Designing a nanobody against a YueH family protein

A lone phenylalanine stands among acidic, polar and aliphatic side chains on a helical surface of the target, a YueH family protein from Staphylococcus auricularis. The binder is a nanobody, numbered sequentially along its chain, with binding loops CDR1, CDR2 and CDR3.

Target sequence: MKIRALPDAFNHARTYMMHHPDAHVYLIAIPDFEWSIELAEDASQNDVEETLVLHLFSEMDEPQATLLASYISNWIFEDKGANE

Starting binder: QVQLVESGGGLVQAGGSLRLSCVVSGSIPSSYLMGWYRQAPGKQRELVAAIDSAGETGYVDSVKGRFTISKDNAKKTVYLQMNSLKPEDTADYFCNLRNLRDPDLNVWGQGTQVTVSS

All structures and binding outcomes here are computed, and none has been measured. Each variant is compared with the parent, the best design so far, and its mutation is kept only if it becomes the new parent.

Problem: Is tyrosine in place of Leu33, in CDR1, bad news for binding?

Solution: Yes, predicted binding suffers. Neither design settles into a reliable position on the target, so contacts cannot say why.

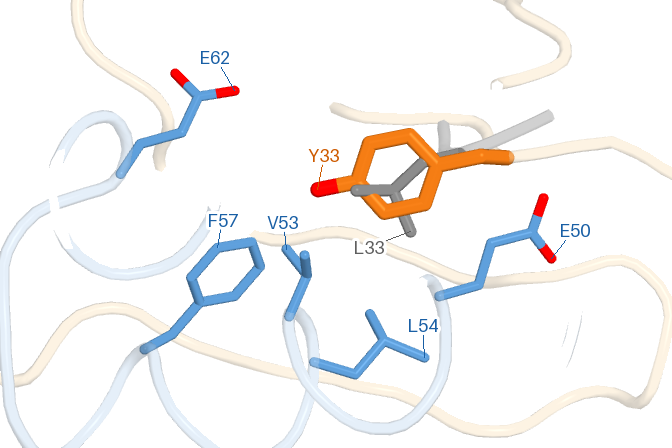
Tyrosine in place of Leu33 near target Val53 and Leu54, with the old side chain gray, the new one orange and target residues blue. Only one of the repeated predictions is pictured each time, with dashes for its possible hydrogen bonds; some don't hold up in repeat predictions, and the text doesn't count them.

Problem: How does lysine in place of Arg101, in CDR3, compare with the parent?

Solution: It is predicted to underperform. The positive charge remains, but with both placements uncertain, the cause is unknown.

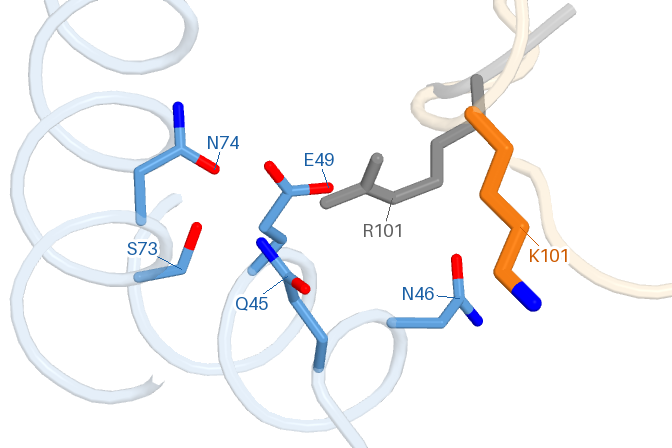
Lysine in place of Arg101, with target Gln45, Asn46 and Glu49.

Problem: Does aspartate in place of Ser31, in CDR1, make a better or worse binder?

Solution: Neither; predicted binding stays comparable. There is still no dependable model of the complex to interpret.

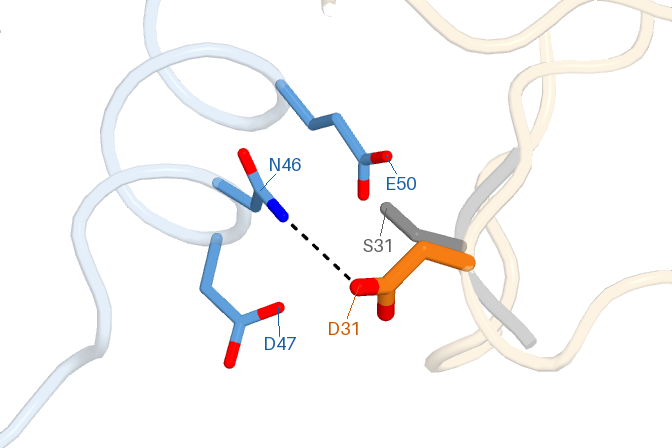
Aspartate in place of Ser31, with target Asn46, Asp47 and Glu50.

Problem: Does arginine in place of Ala54, in CDR2, leave binding better or worse?

Solution: Better, by prediction, and this becomes the parent. A credible complex now emerges. Arginine lies against target Asp47, forms a salt bridge with it, and hydrogen-bonds to its backbone and to target Thr51. A long, positive side chain plausibly helps locate the binder on this acidic surface.

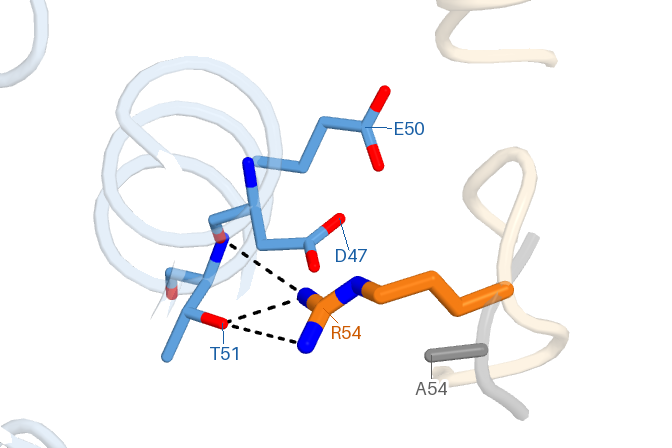
Arginine in place of Ala54, with target Asp47, Glu50 and Thr51.

Problem: Does tryptophan in place of Tyr59, in CDR2, hurt binding?

Solution: No, the prediction is neutral. Either ring only grazes target Phe57 and Ser58, so the extra bulk apparently goes unused.

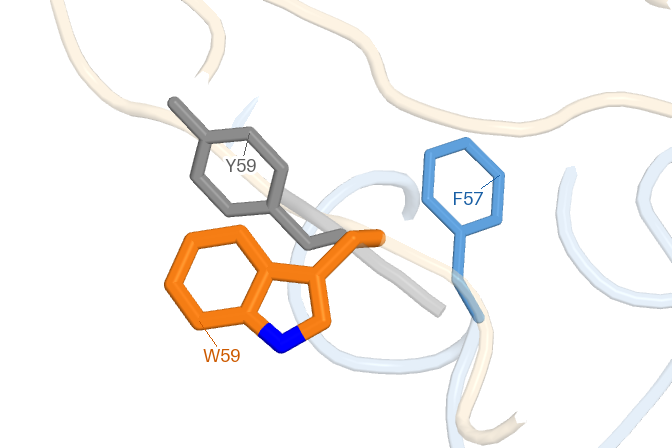
Tryptophan in place of Tyr59, with target Phe57.

Problem: How does valine in place of Thr57, in CDR2, measure up?

Solution: It probably matches the parent in modelled binding. Trading a hydroxyl for a methyl leaves the same faint contact with target Leu54.

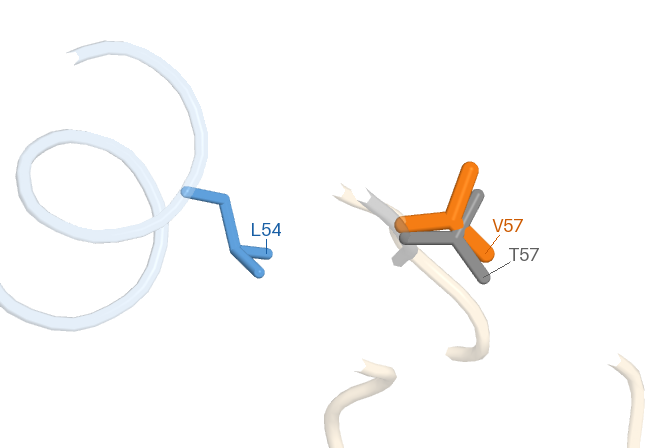
Valine in place of Thr57, with target Leu54.

Problem: Does phenylalanine in place of Leu100, in CDR3, improve or weaken the binder?

Solution: It gives a better predicted binder, the new parent. Leucine rests against target Glu49 and Glu50. The ring keeps those contacts and also reaches target Val53 and Thr66, probably burying more nonpolar surface.

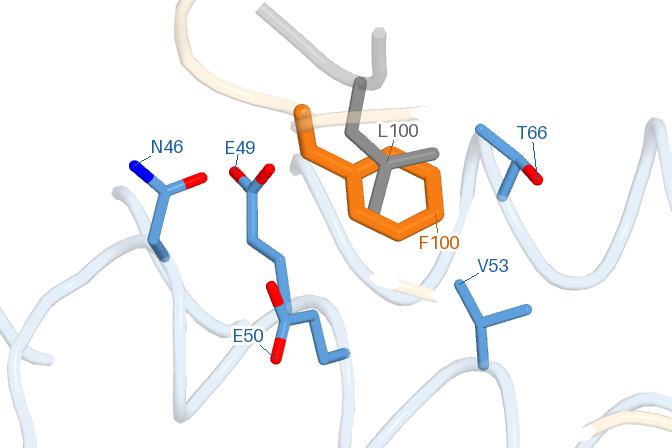
Phenylalanine in place of Leu100, with target Glu49, Glu50, Val53 and Thr66.

Problem: Is binding better or worse with serine in place of Asp52, in CDR2?

Solution: Worse, in the model. Aspartate sits near the like charge of target Glu50 but leans on target Leu54, whereas serine contacts only Glu50. Binder Glu56 gains a hydrogen bond to target Thr51, yet binder Leu33 loses target Val53 and binder Val60 loses target Phe57. That lost packing may outweigh the relief from repulsion.

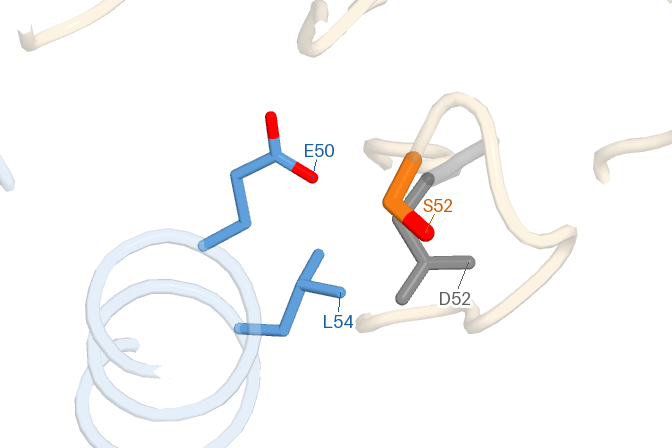
Serine in place of Asp52, with target Glu50 and Leu54.

Problem: Is glutamate in place of Ala50, in CDR2, a setback?

Solution: Yes, predicted binding suffers badly. Alanine nestles against target Phe57, and with glutamate the binder no longer docks convincingly. A larger, charged group probably cannot fit against that hydrophobic ring.

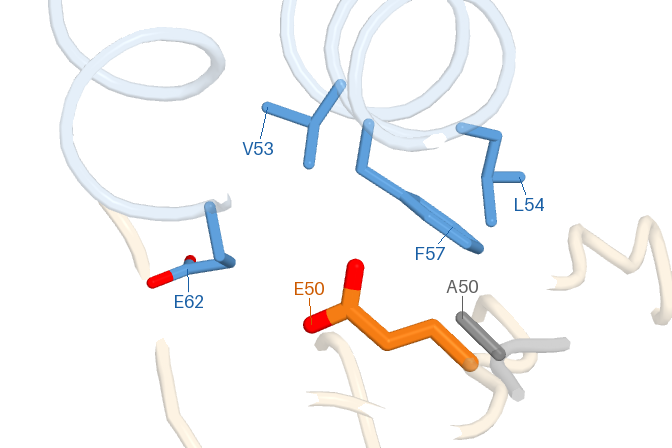
Glutamate in place of Ala50, with target Val53, Leu54, Phe57 and Glu62.

Problem: How does arginine in place of Ser53, in CDR2, fare against the parent?

Solution: It is expected to match it. Serine just brushes target Glu50, while arginine forms a salt bridge with target Asp47. Binder Arg54 has already paired with that aspartate, so another partner may add little.

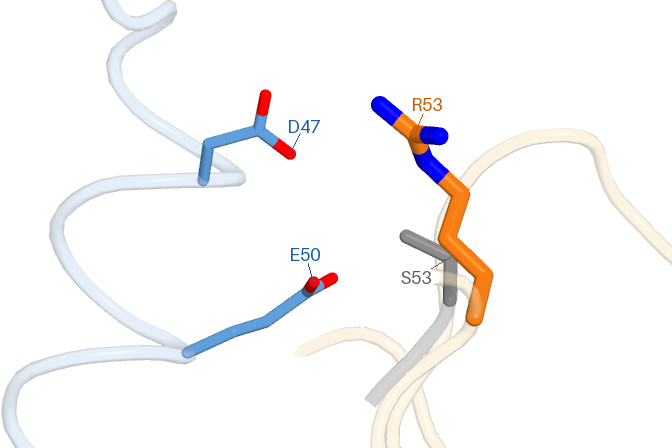
Arginine in place of Ser53, with target Asp47 and Glu50.

Problem: Does phenylalanine in place of Leu33 make a better or worse binder?

Solution: A better one, as computed, and it becomes the parent. The ring retains leucine's contacts with target Val53 and Leu54 and extends to target Glu50. It likely covers this hydrophobic patch more fully.

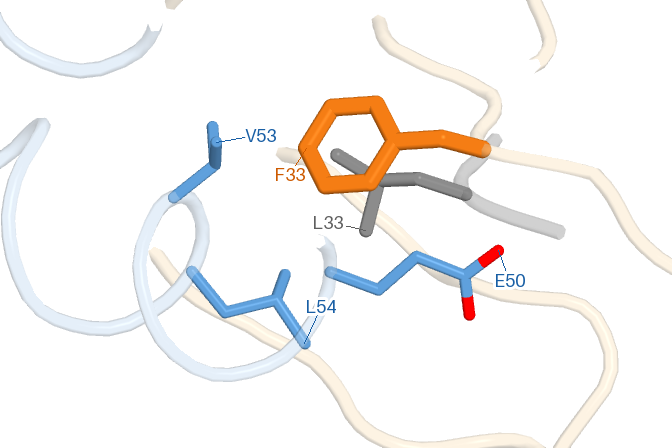
Phenylalanine in place of Leu33, with target Glu50, Val53 and Leu54.

Problem: With Phe33 present, does serine in place of Asp52 leave binding better or worse?

Solution: Neither; predicted binding looks about equal. The charge conflict with target Glu50 disappears, but serine only skims that residue and target Leu54. Binder Glu56 gains contacts with target Thr51 and Leu54, while binder Tyr37 loses its packing against target Glu62. The contact between position 33 and target Val53 survives here, which may explain the milder result.

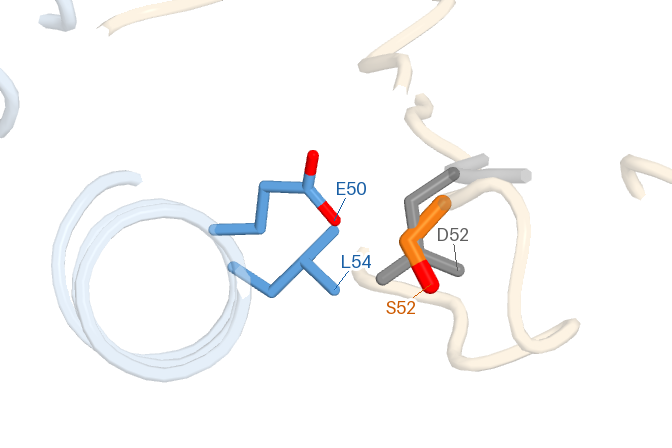
Serine in place of Asp52, with target Glu50 and Leu54.

Problem: Is methionine in place of Thr57 bad for binding?

Solution: No, the model finds it neutral. Like threonine and valine, methionine hardly reaches target Leu54, suggesting a peripheral position. Binder Tyr37 loses its packing against target Glu62 at no evident cost.

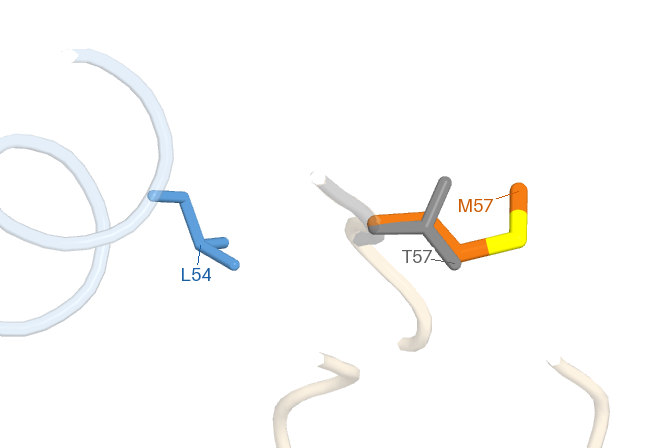
Methionine in place of Thr57, with target Leu54.

Problem: How does glutamate in place of Gly58, in CDR2, compare with the parent?

Solution: It is predicted to underperform by a wide margin. Glycine makes glancing contact with target Leu54 and Phe57. Glutamate presses against target Leu54 and His55 and hydrogen-bonds to His55 and target Ser58. Binder Phe33, Arg98 and Arg101 also gain contacts, but framework residues Tyr37 and Leu47 lose hold of target Glu62, including Tyr37's hydrogen bond. The added side chain seems to push the binder into a poorer fit.

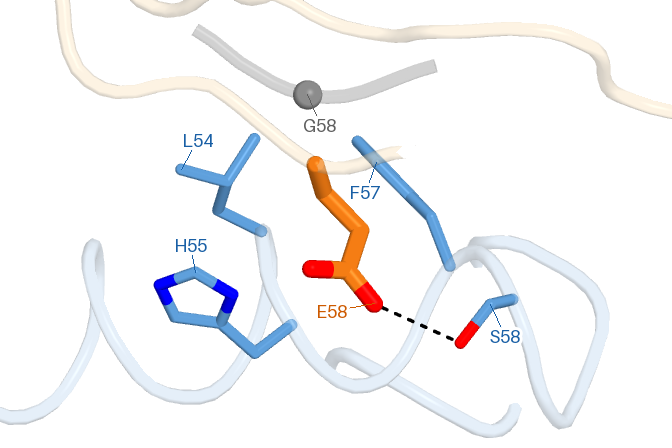
Glutamate in place of Gly58, with target Leu54, His55, Phe57 and Ser58.

Problem: Does glycine in place of Tyr32, in CDR1, strengthen or weaken the binder?

Solution: It strengthens predicted binding and gives the new parent. Both residues scarcely meet target Glu50, but binder Ser53 now hydrogen-bonds to that glutamate through backbone and side chain. Removing the ring may give the loops room to settle.

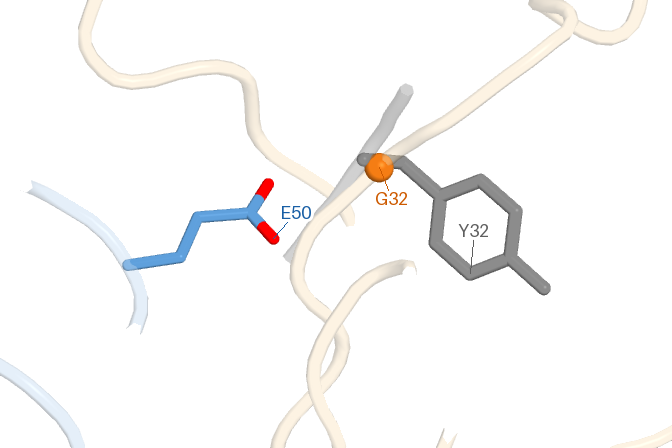
Glycine in place of Tyr32, with target Glu50.

Problem: With Gly32 present too, is binding better or worse with serine in place of Asp52?

Solution: Neither; it is computed to be about equal. Serine keeps contact with target Glu50 without the repulsion but gives up target Leu54, and binder Arg101 gains a hydrogen bond to target Asn74. These gains and losses appear to cancel.

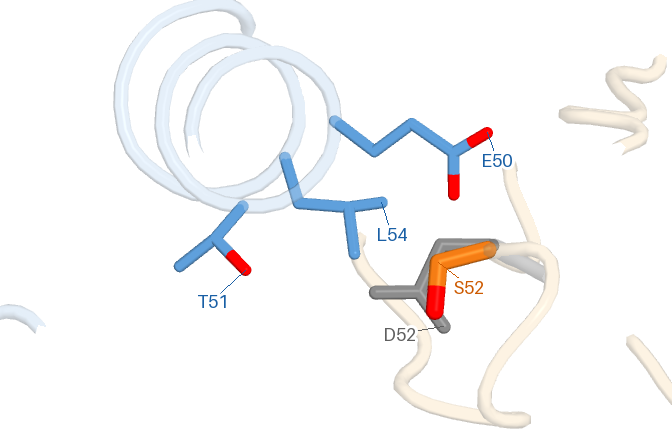
Serine in place of Asp52, with target Glu50, Thr51 and Leu54.

Problem: Is tyrosine in place of Phe33 bad news for binding?

Solution: Yes, predicted binding falls sharply. The ring still meets target Glu50 and Leu54 but loses target Val53, and a new hydrogen bond from binder Arg101 to target Gln45 does not compensate. The hydroxyl probably suits this hydrophobic patch poorly, consistent with tyrosine also trailing leucine here.

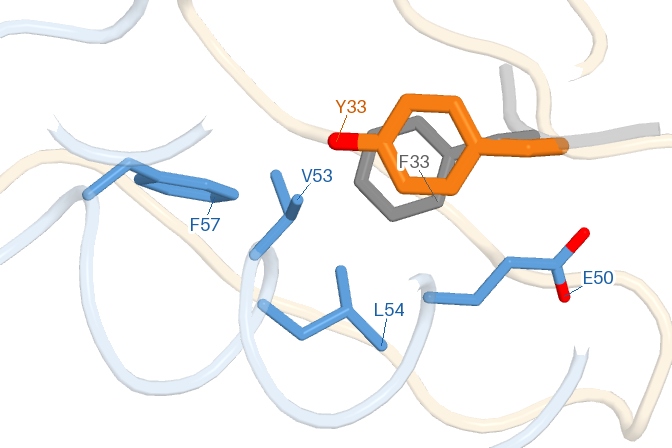
Tyrosine in place of Phe33, with target Glu50, Val53, Leu54 and Phe57.

The best design carries Gly32, Phe33, Arg54 and Phe100. It is predicted to bind far better than the starting nanobody, with a confidently modelled interface.

Final binder: QVQLVESGGGLVQAGGSLRLSCVVSGSIPSSGFMGWYRQAPGKQRELVAAIDSRGETGYVDSVKGRFTISKDNAKKTVYLQMNSLKPEDTADYFCNLRNFRDPDLNVWGQGTQVTVSS

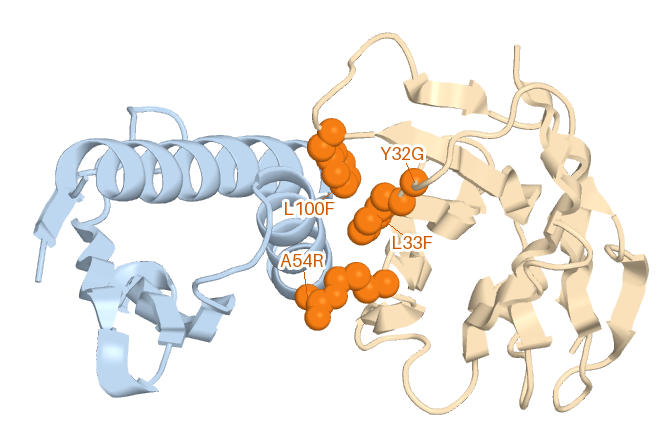
The final complex, with the target pale blue, the binder pale orange and the mutated side chains as orange spheres.

The predictions favor nonpolar cover for the target's hydrophobic center. Phenylalanines at binder positions 33 and 100 share target Val53, with Phe33 also on Leu54, while binder Leu47, Ala50 and Val60 surround target Phe57.

The acidic rim is met by positive charges and hydrogen-bond donors. Binder Arg101 pairs with target Glu49, binder Arg98 and Tyr37 hold target Glu62, and binder Ser53 bonds to target Glu50 once position 32 is glycine. Arginine at binder position 54 helps when introduced, although its early contacts are not evident in the final interface.

On the binder, the predictions argue against tyrosine at 33, lysine at 101, and glutamate for the small residues at 50 and 58. Replacing Asp52 with serine brings no gain despite the neighboring like charge, and positions 31, 57 and 59 seem indifferent to the mutations tried.